Substitutions at the interface between a nanobody and uvsY

The surface that this nanobody covers on recombination protein uvsY is largely helical. It runs along a helix near the target's C terminus, where small and aromatic side chains lie among charged ones, and extends onto a helix and loop near the N terminus. All structures and outcomes described here come from computation rather than measurement.

Target sequence: MRLEDLQEELKKDVFIDSTKLQYEAANNVMLYSKWLNKHSSIKKEMLRIEAQKKVALKARLDYYSGRGDGDEFSMDRYEKSEMKTVLSADKDVLKVDTSLQYWGILLDFCSGALDAIKSRGFAIKHIQDMRAFEAGK

Starting nanobody: EVQLVESGGGLVQPGGSLTLSCAASGFLSDKDFLAWYRQAPGKKRELVAAIIMRIIIVYMDSVKGRFTISRDNAKNSVYLQMNSLRAEDTAVYYCARVKSPSSSDVSWGQGTLVTVSS

This is the structural model for those sequences.
Amino acid sequence: MRLEDLQEELKKDVFIDSTKLQYEAANNVMLYSKWLNKHSSIKKEMLRIEAQKKVALKARLDYYSGRGDGDEFSMDRYEKSEMKTVLSADKDVLKVDTSLQYWGILLDFCSGALDAIKSRGFAIKHIQDMRAFEAGK
Amino acid sequence: EVQLVESGGGLVQPGGSLTLSCAASGFLSDKDFLAWYRQAPGKKRELVAAIIMRIIIVYMDSVKGRFTISRDNAKNSVYLQMNSLRAEDTAVYYCARVKSPSSSDVSWGQGTLVTVSS
């Protein structure tokens, strides 16, 4: 899942054809459901990656504390005050954390997209109400 | 309470350009529905352009490609750039702020006259 693809999809989805407002209003419910499903799917993936981060943190803490599994442990011993820095630079932890940050960007985008689809529905209703007021004159 | 003041209207020849400005006297949220409407003599008021959440932009079909709505948050202002003007664009142009879907919760400016004539 790429941010650029989500951006392009939202750009198409926010379009309102003012000549087909009844259709656009009905379709707005479907658009909201689609983006809600995207948001939920991203959240589910982030929870999985958060679990992976906990596992990676424990494994690397054991490694740097001299408690690695089998032959995998650091020959260097680190002070407790150094451990935050050592873990923050760990390649395995960084890989998982970088992935989690990217999915966080996607989640933030989908939250904004849901707000945009709500505002789209708001706009459609307002335009319909203005046209109905003029017609009932 | 938000007050809206339009400016930039005037007389222009067909094919000409004009920029309308709308200054707001109160806070404009990033989520506000901001719009330009117009009313020609003997006709109903109609939506010309709207900008919502800075990314949802709507134009009436007859102005699409000729008019551009924009927003400047630092100046608390909304603009309508009008190019390739036609006689049928002659109208009083109104700036509007919609706070809810209900048509009763709209702040209107007093309007600025645009006349396109030879």

Residues are numbered sequentially along each chain, without an antibody numbering scheme. At the start, the binder's CDR2 loop lies against target Asp115, Ala116 and Ser119, while CDR1 and CDR3 gather around Phe122 and His126. The framework reaches target Ile127, Met130 and Glu134.

1. Changing serine 102 to phenylalanine in CDR3 gives a variant that underperforms the starting design in silico. The serine only grazes target His126, and with phenylalanine the binder cannot be placed reliably. The large ring may be hard to accommodate in this loop.

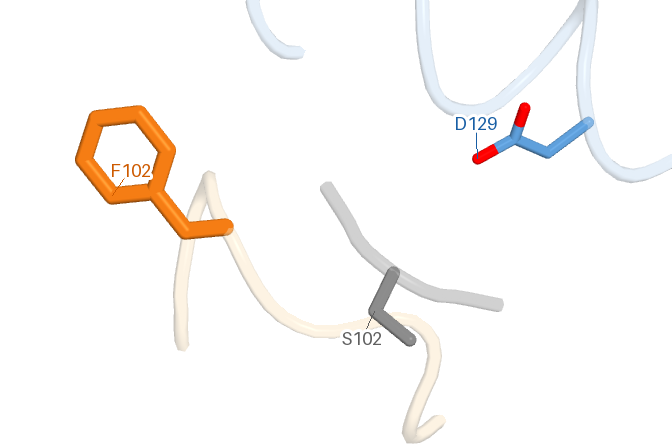
Binder serine 102 (gray) to phenylalanine (orange), overlaid on the earlier pose, with target Asp129 (blue). In every panel, a dashed line is a polar contact in that particular model; a bond that most other predictions lack is treated as absent in the text.

2. Isoleucine 55 to threonine in CDR2 and serine 100 to alanine in CDR3 together underperform the start in silico. Binder Ile55 lightly touches target Leu10, Val14 and Ala116, and binder Ser100 brushes Phe122. The variant has no dependable binding geometry, and these marginal contacts do not reveal which substitution matters.

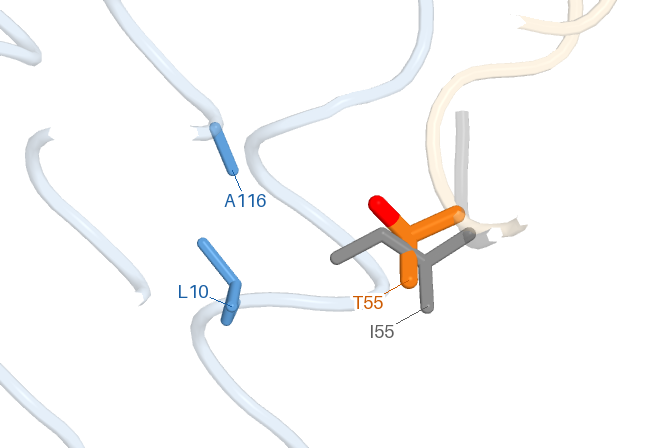
Binder isoleucine 55 to threonine, with target Leu10 and Ala116.

3. With methionine 53 changed to serine in CDR2, the binder underperforms the start in silico. Methionine rests against target Asp115, Ala116 and Ser119. The variant's placement is uncertain, but serine is plausibly too short to cover that patch.

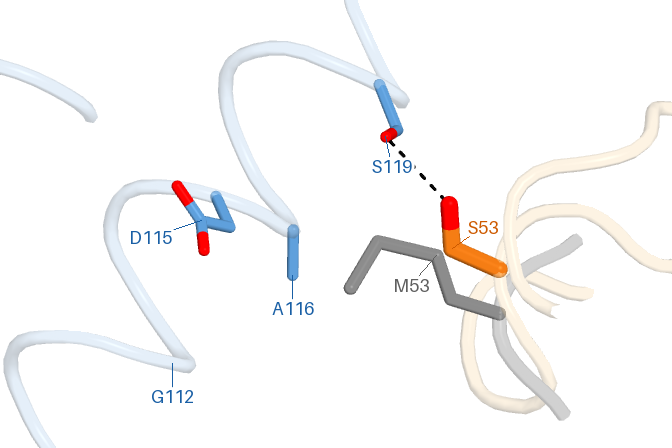
Binder methionine 53 to serine, with target Gly112, Asp115, Ala116 and Ser119.

4. The next variant combines phenylalanine 33 to asparagine in CDR1 with isoleucine 55 to asparagine in CDR2, and it greatly underperforms the start in silico. Binder Phe33 lies against target Phe122, Ala123 and His126, while binder Ile55 borders a nonpolar patch. No convincing complex emerges. Polar amides probably suit these surroundings poorly, although their effects cannot be separated.

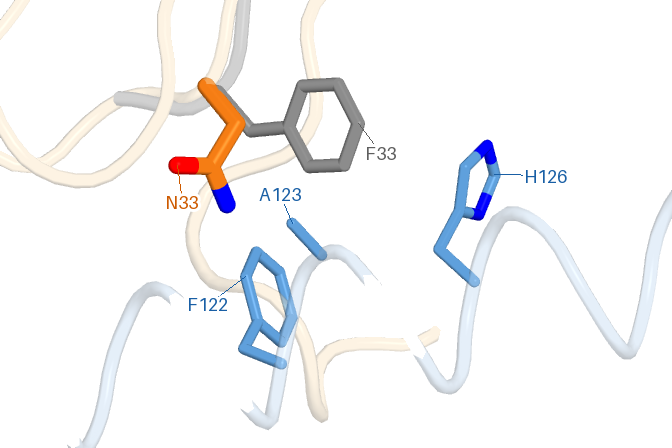
Binder phenylalanine 33 to asparagine, overlaid on the earlier pose, with target Phe122, Ala123 and His126.

5. Methionine 53 to histidine in CDR2 outperforms the start in silico by a wide margin. Histidine keeps the contacts with target Asp115, Ala116 and Ser119 and adds a hydrogen bond to Ser119. Its ring seems to suit this partly polar patch by offering both the bulk that serine lacks and a polarity that methionine lacks. Elsewhere, binder Lys44 meets target Ala135, and binder Arg45 forms a salt bridge with Glu134 while approaching the like-charged Lys137. This becomes the best design so far, and His53 is carried forward.

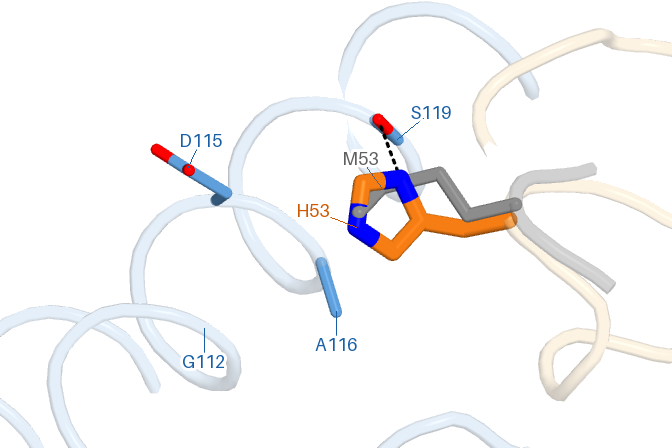
Binder methionine 53 to histidine, with target Gly112, Asp115, Ala116 and Ser119.

6. Two CDR3 substitutions, proline 101 to threonine and valine 106 to histidine, greatly underperform the best design so far in silico. The proline contacts target Phe122, Lys125 and His126, with a backbone hydrogen bond to His126, which the valine only skims. The new contacts cannot be assigned with confidence. Losing the proline's fit may contribute, but so may adding the histidine.

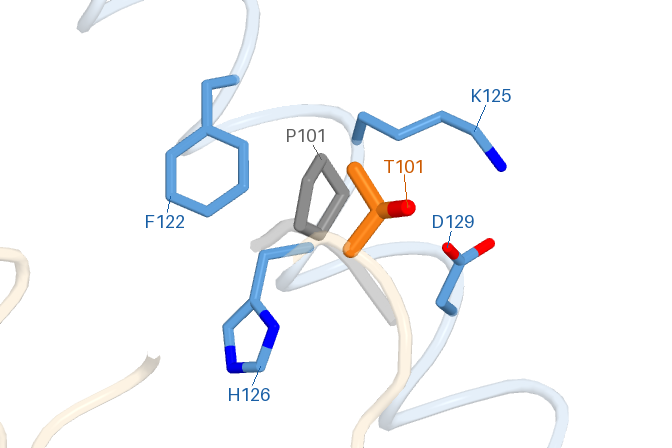
Binder proline 101 to threonine, with target Phe122, Lys125, His126 and Asp129.

7. Phenylalanine 33 to isoleucine in CDR1, paired with proline 101 to glycine in CDR3, roughly matches the best design so far in silico. Position 33 keeps target Ala123 but trades His126 for Phe122, and the glycine retains only a faint contact with Phe122. Meanwhile, binder Ser103 leaves target Phe133, settles against Lys125 and His126, and makes a backbone hydrogen bond to His126. It may thus compensate by taking over much of the proline's role. Neither substitution is kept.

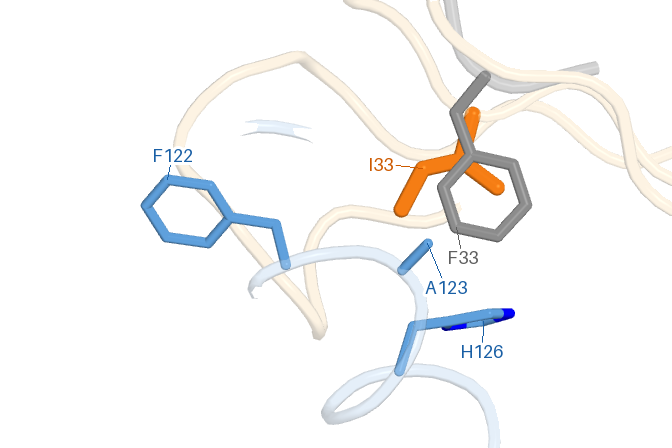
Binder phenylalanine 33 to isoleucine, with target Phe122, Ala123 and His126.

8. On its own, proline 101 to serine in CDR3 underperforms the best design so far in silico. Serine makes no lasting contact with the target, so the proline's packing and backbone hydrogen bond disappear. Binder Phe33 gains target Ile127, but binder Lys44 loses Ala135, and the salt bridges from binder Lys31 and Arg45 to target Asp115 and Glu134 break. A change in one loop appears to shift the wider interface.

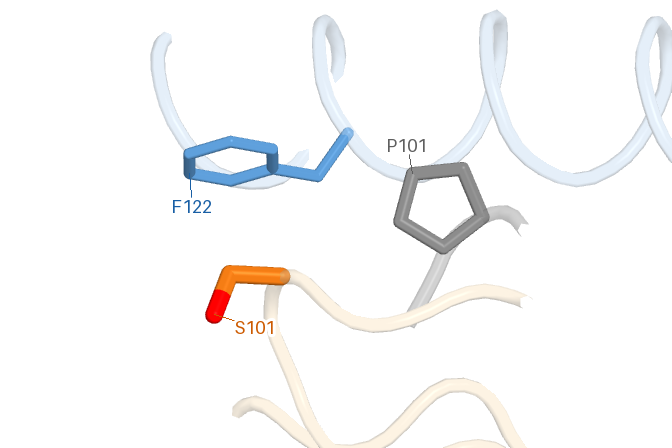
Binder proline 101 to serine, with the earlier binder overlaid on the new pose and target Phe122 shown.

9. A variant carrying phenylalanine 33 to isoleucine in CDR1 and valine 98 to histidine in CDR3 heavily underperforms the best design so far in silico. Both original residues press on target His126, and no trustworthy arrangement is found once they are replaced. Reshaping two neighbors of the same ring may spoil its fit, but neither change can be blamed alone.

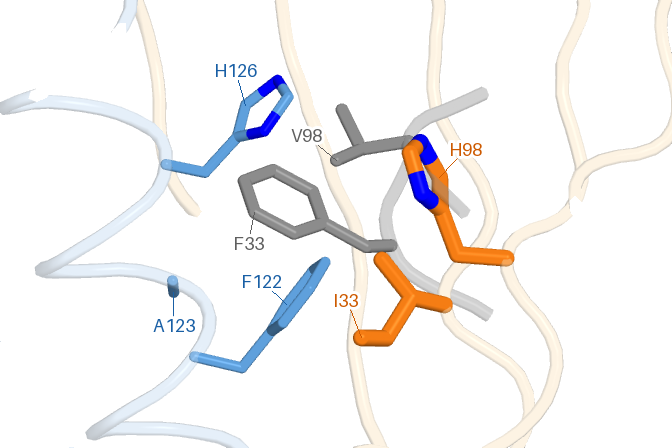
Binder phenylalanine 33 to isoleucine and valine 98 to histidine, with target Phe122, Ala123 and His126.

10. Valine 98 to glutamine in CDR3 underperforms the best design so far by a large margin in silico. Valine offers a compact nonpolar surface to target His126. Glutamine, which leaves the binder's position unresolved, is longer, more flexible and polar, and probably cannot reproduce that fit.

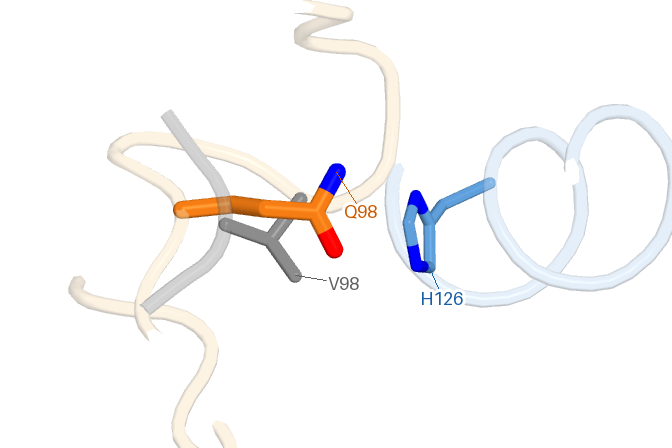
Binder valine 98 to glutamine, overlaid on the earlier pose, with target His126.

11. When phenylalanine 33 is changed to leucine in CDR1, the variant outperforms the best design so far in silico. Leucine contacts the same target residues, Ala123 and His126, so the differences lie nearby. Binder Ile52 moves from target Ala123 to Phe122, binder Ser100 also meets Phe122, and binder Ile55 gains Val14. Binder Lys31 loses its salt bridge to Asp115, and binder Lys44 its contact with Ala135. The smaller hydrophobic side chain may let the neighboring loops seat more closely. Leu33 joins His53 in the best design so far.

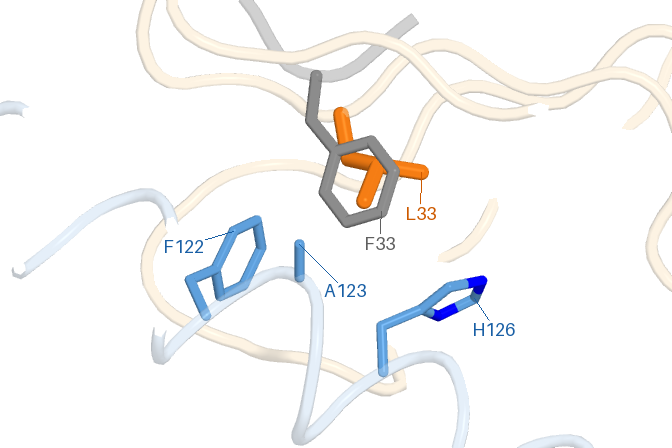
Binder phenylalanine 33 to leucine, with target Phe122, Ala123 and His126.

12. At the same binder position, leucine 33 to isoleucine greatly underperforms the best design so far in silico. Leucine's contacts with target Ala123 and His126 give way to an ill-defined complex. The two residues are isomers, which points to shape: isoleucine branches closer to the backbone. It is tolerated in variant 7, but that variant also carries Gly101 and is compared with a Phe33 design, so its cost may depend on context.

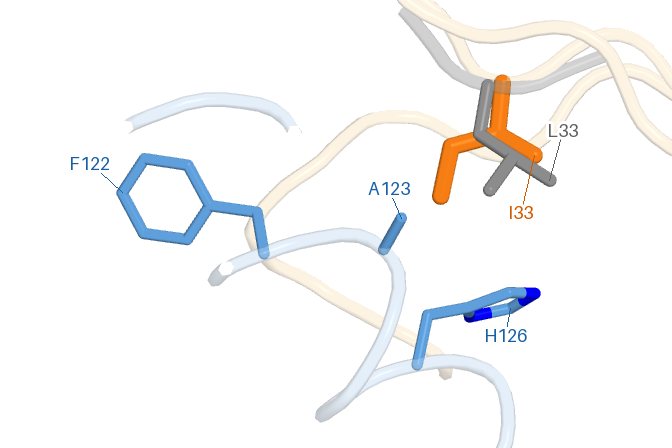
Binder leucine 33 to isoleucine, with target Phe122, Ala123 and His126.

13. Valine 98 to serine and serine 103 to tryptophan, both in CDR3, strongly underperform the best design so far in silico. In that design, binder Val98 lies against target Phe122 and His126. Binder Ser103 contacts Lys125 and His126, with a backbone hydrogen bond to His126 and another hydrogen bond to Asp129. The variant cannot be positioned with confidence. Lost packing at position 98, crowding at 103, or both could be responsible.

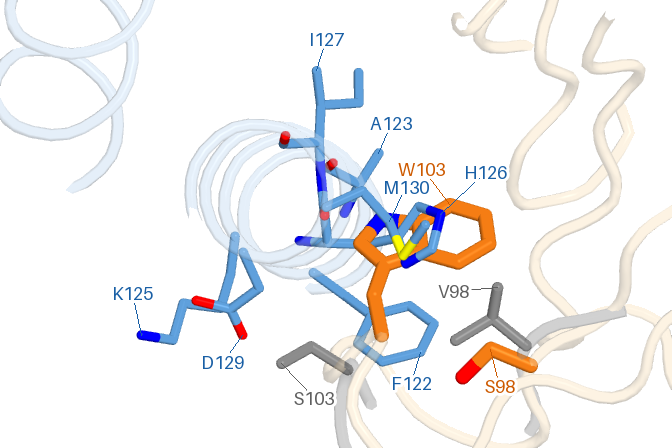
Binder valine 98 to serine and serine 103 to tryptophan, overlaid on the earlier pose, with target residues including Phe122, Lys125, His126 and Asp129.

14. Changing valine 98 to glycine in CDR3 yields a binder that far underperforms the best design so far in silico. Without a side chain, the position scarcely reaches target Phe122 and His126, and binder Ile55 also loses Val14. Binder Lys31 gains a salt bridge and His53 a hydrogen bond to target Asp115, while binder Ile52 regains Ala123. These additions apparently cannot make up for the missing packing beside the two target rings.

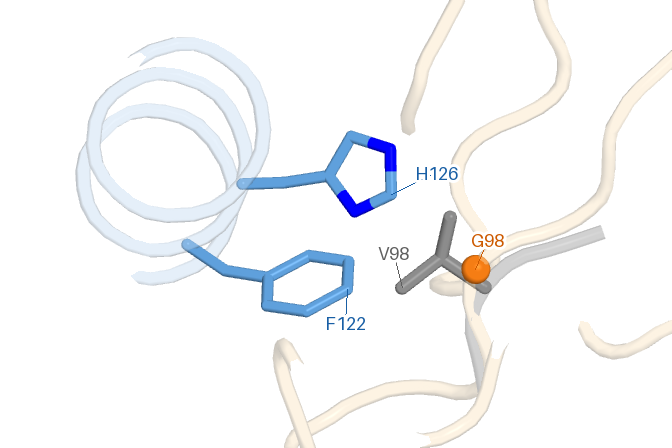
Binder valine 98 to glycine, with target Phe122 and His126.

15. In CDR2, tyrosine 59 to histidine underperforms the best design so far in silico. A backbone hydrogen bond to target Ser18 dwindles to a slight touch. Binder Leu47 gains a backbone hydrogen bond to target Glu134, and binder Met60 meets Ile127. However, binder Arg45 loses its salt bridge, and binder Ser103 loses both its Lys125 contact and its backbone bond to His126. Since histidine has the same backbone atoms, the tyrosine side chain may help indirectly, by holding the binder in position.

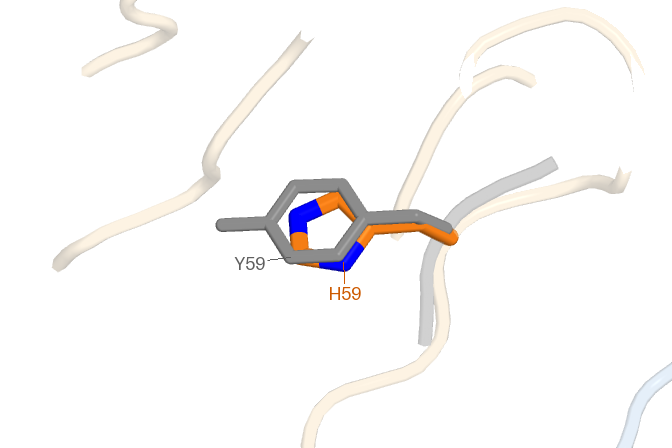
Binder tyrosine 59 to histidine, with no target residue near enough to be drawn.

16. Serine 100 to tyrosine and serine 103 to threonine, both in CDR3, together outperform the best design so far in silico. Tyrosine keeps the contact with target Phe122 and may offer it a broader, aromatic surface. Threonine preserves serine's packing and its hydrogen bonds to target His126 and Asp129, and also reaches Phe122, plausibly because of its extra methyl group. Binder Lys44 regains target Ala135. Both substitutions are kept, although their separate contributions are unknown.

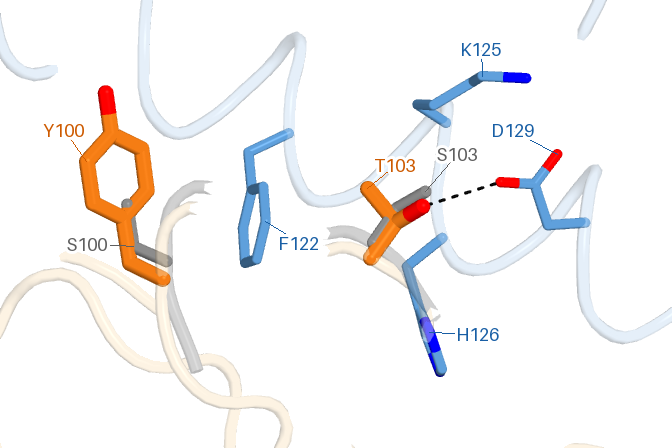
Binder serine 100 to tyrosine and serine 103 to threonine, with target Phe122, Lys125, His126 and Asp129.

The best design overall is variant 16, which carries Leu33, His53, Tyr100 and Thr103. It far outperforms the starting nanobody in silico, and its interface is predicted with confidence.

Final nanobody: EVQLVESGGGLVQPGGSLTLSCAASGFLSDKDLLAWYRQAPGKKRELVAAIIHRIIIVYMDSVKGRFTISRDNAKNSVYLQMNSLRAEDTAVYYCARVKYPSTSDVSWGQGTLVTVSS

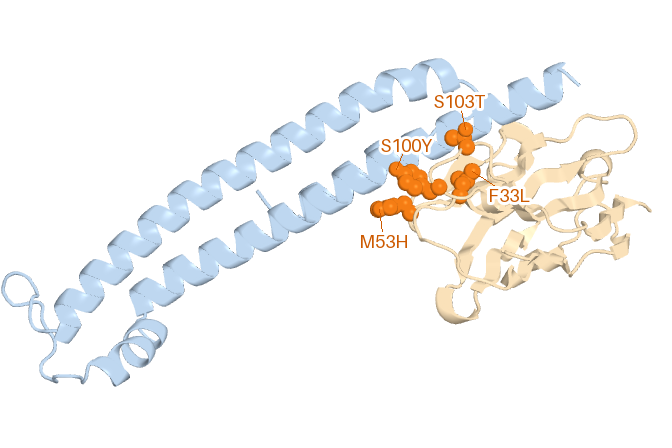
The final complex, with the target pale blue, the binder pale orange and the side chains that differ from the start as orange spheres.

The predictions favor a binder that fits closely around target Phe122, Ala123 and His126. Leucine is the preferred residue among those tried at binder position 33, and compact, nonpolar valine at 98. Tyrosine at 100 and threonine at 103 are favored as a pair, combining packing on Phe122 with hydrogen bonds to His126 and Asp129. Over target Asp115, Ala116 and Ser119, binder position 53 does best with histidine. Its hydrogen bond to Ser119 is not evident in the final model, so the ring's fit may matter more than that bond.

Around this center, the modelled interface uses hydrophobic binder residues Ile55, Ile56 and Val58 against target Leu10, Val14 and Ile16, and the backbone bond from binder Tyr59 to Ser18. In the framework, Tyr37 hydrogen bonds to target His126, Leu47 and Trp108 cover Ile127 and Met130, and Arg45 pairs with Glu134, although no variant tests these four positions. The predictions disfavor glycine or glutamine at binder position 98, isoleucine in place of Leu33, serine at 53 or 101, phenylalanine at 102 and histidine at 59. They also caution against giving up close packing on the central helix in exchange for extra polar contacts elsewhere.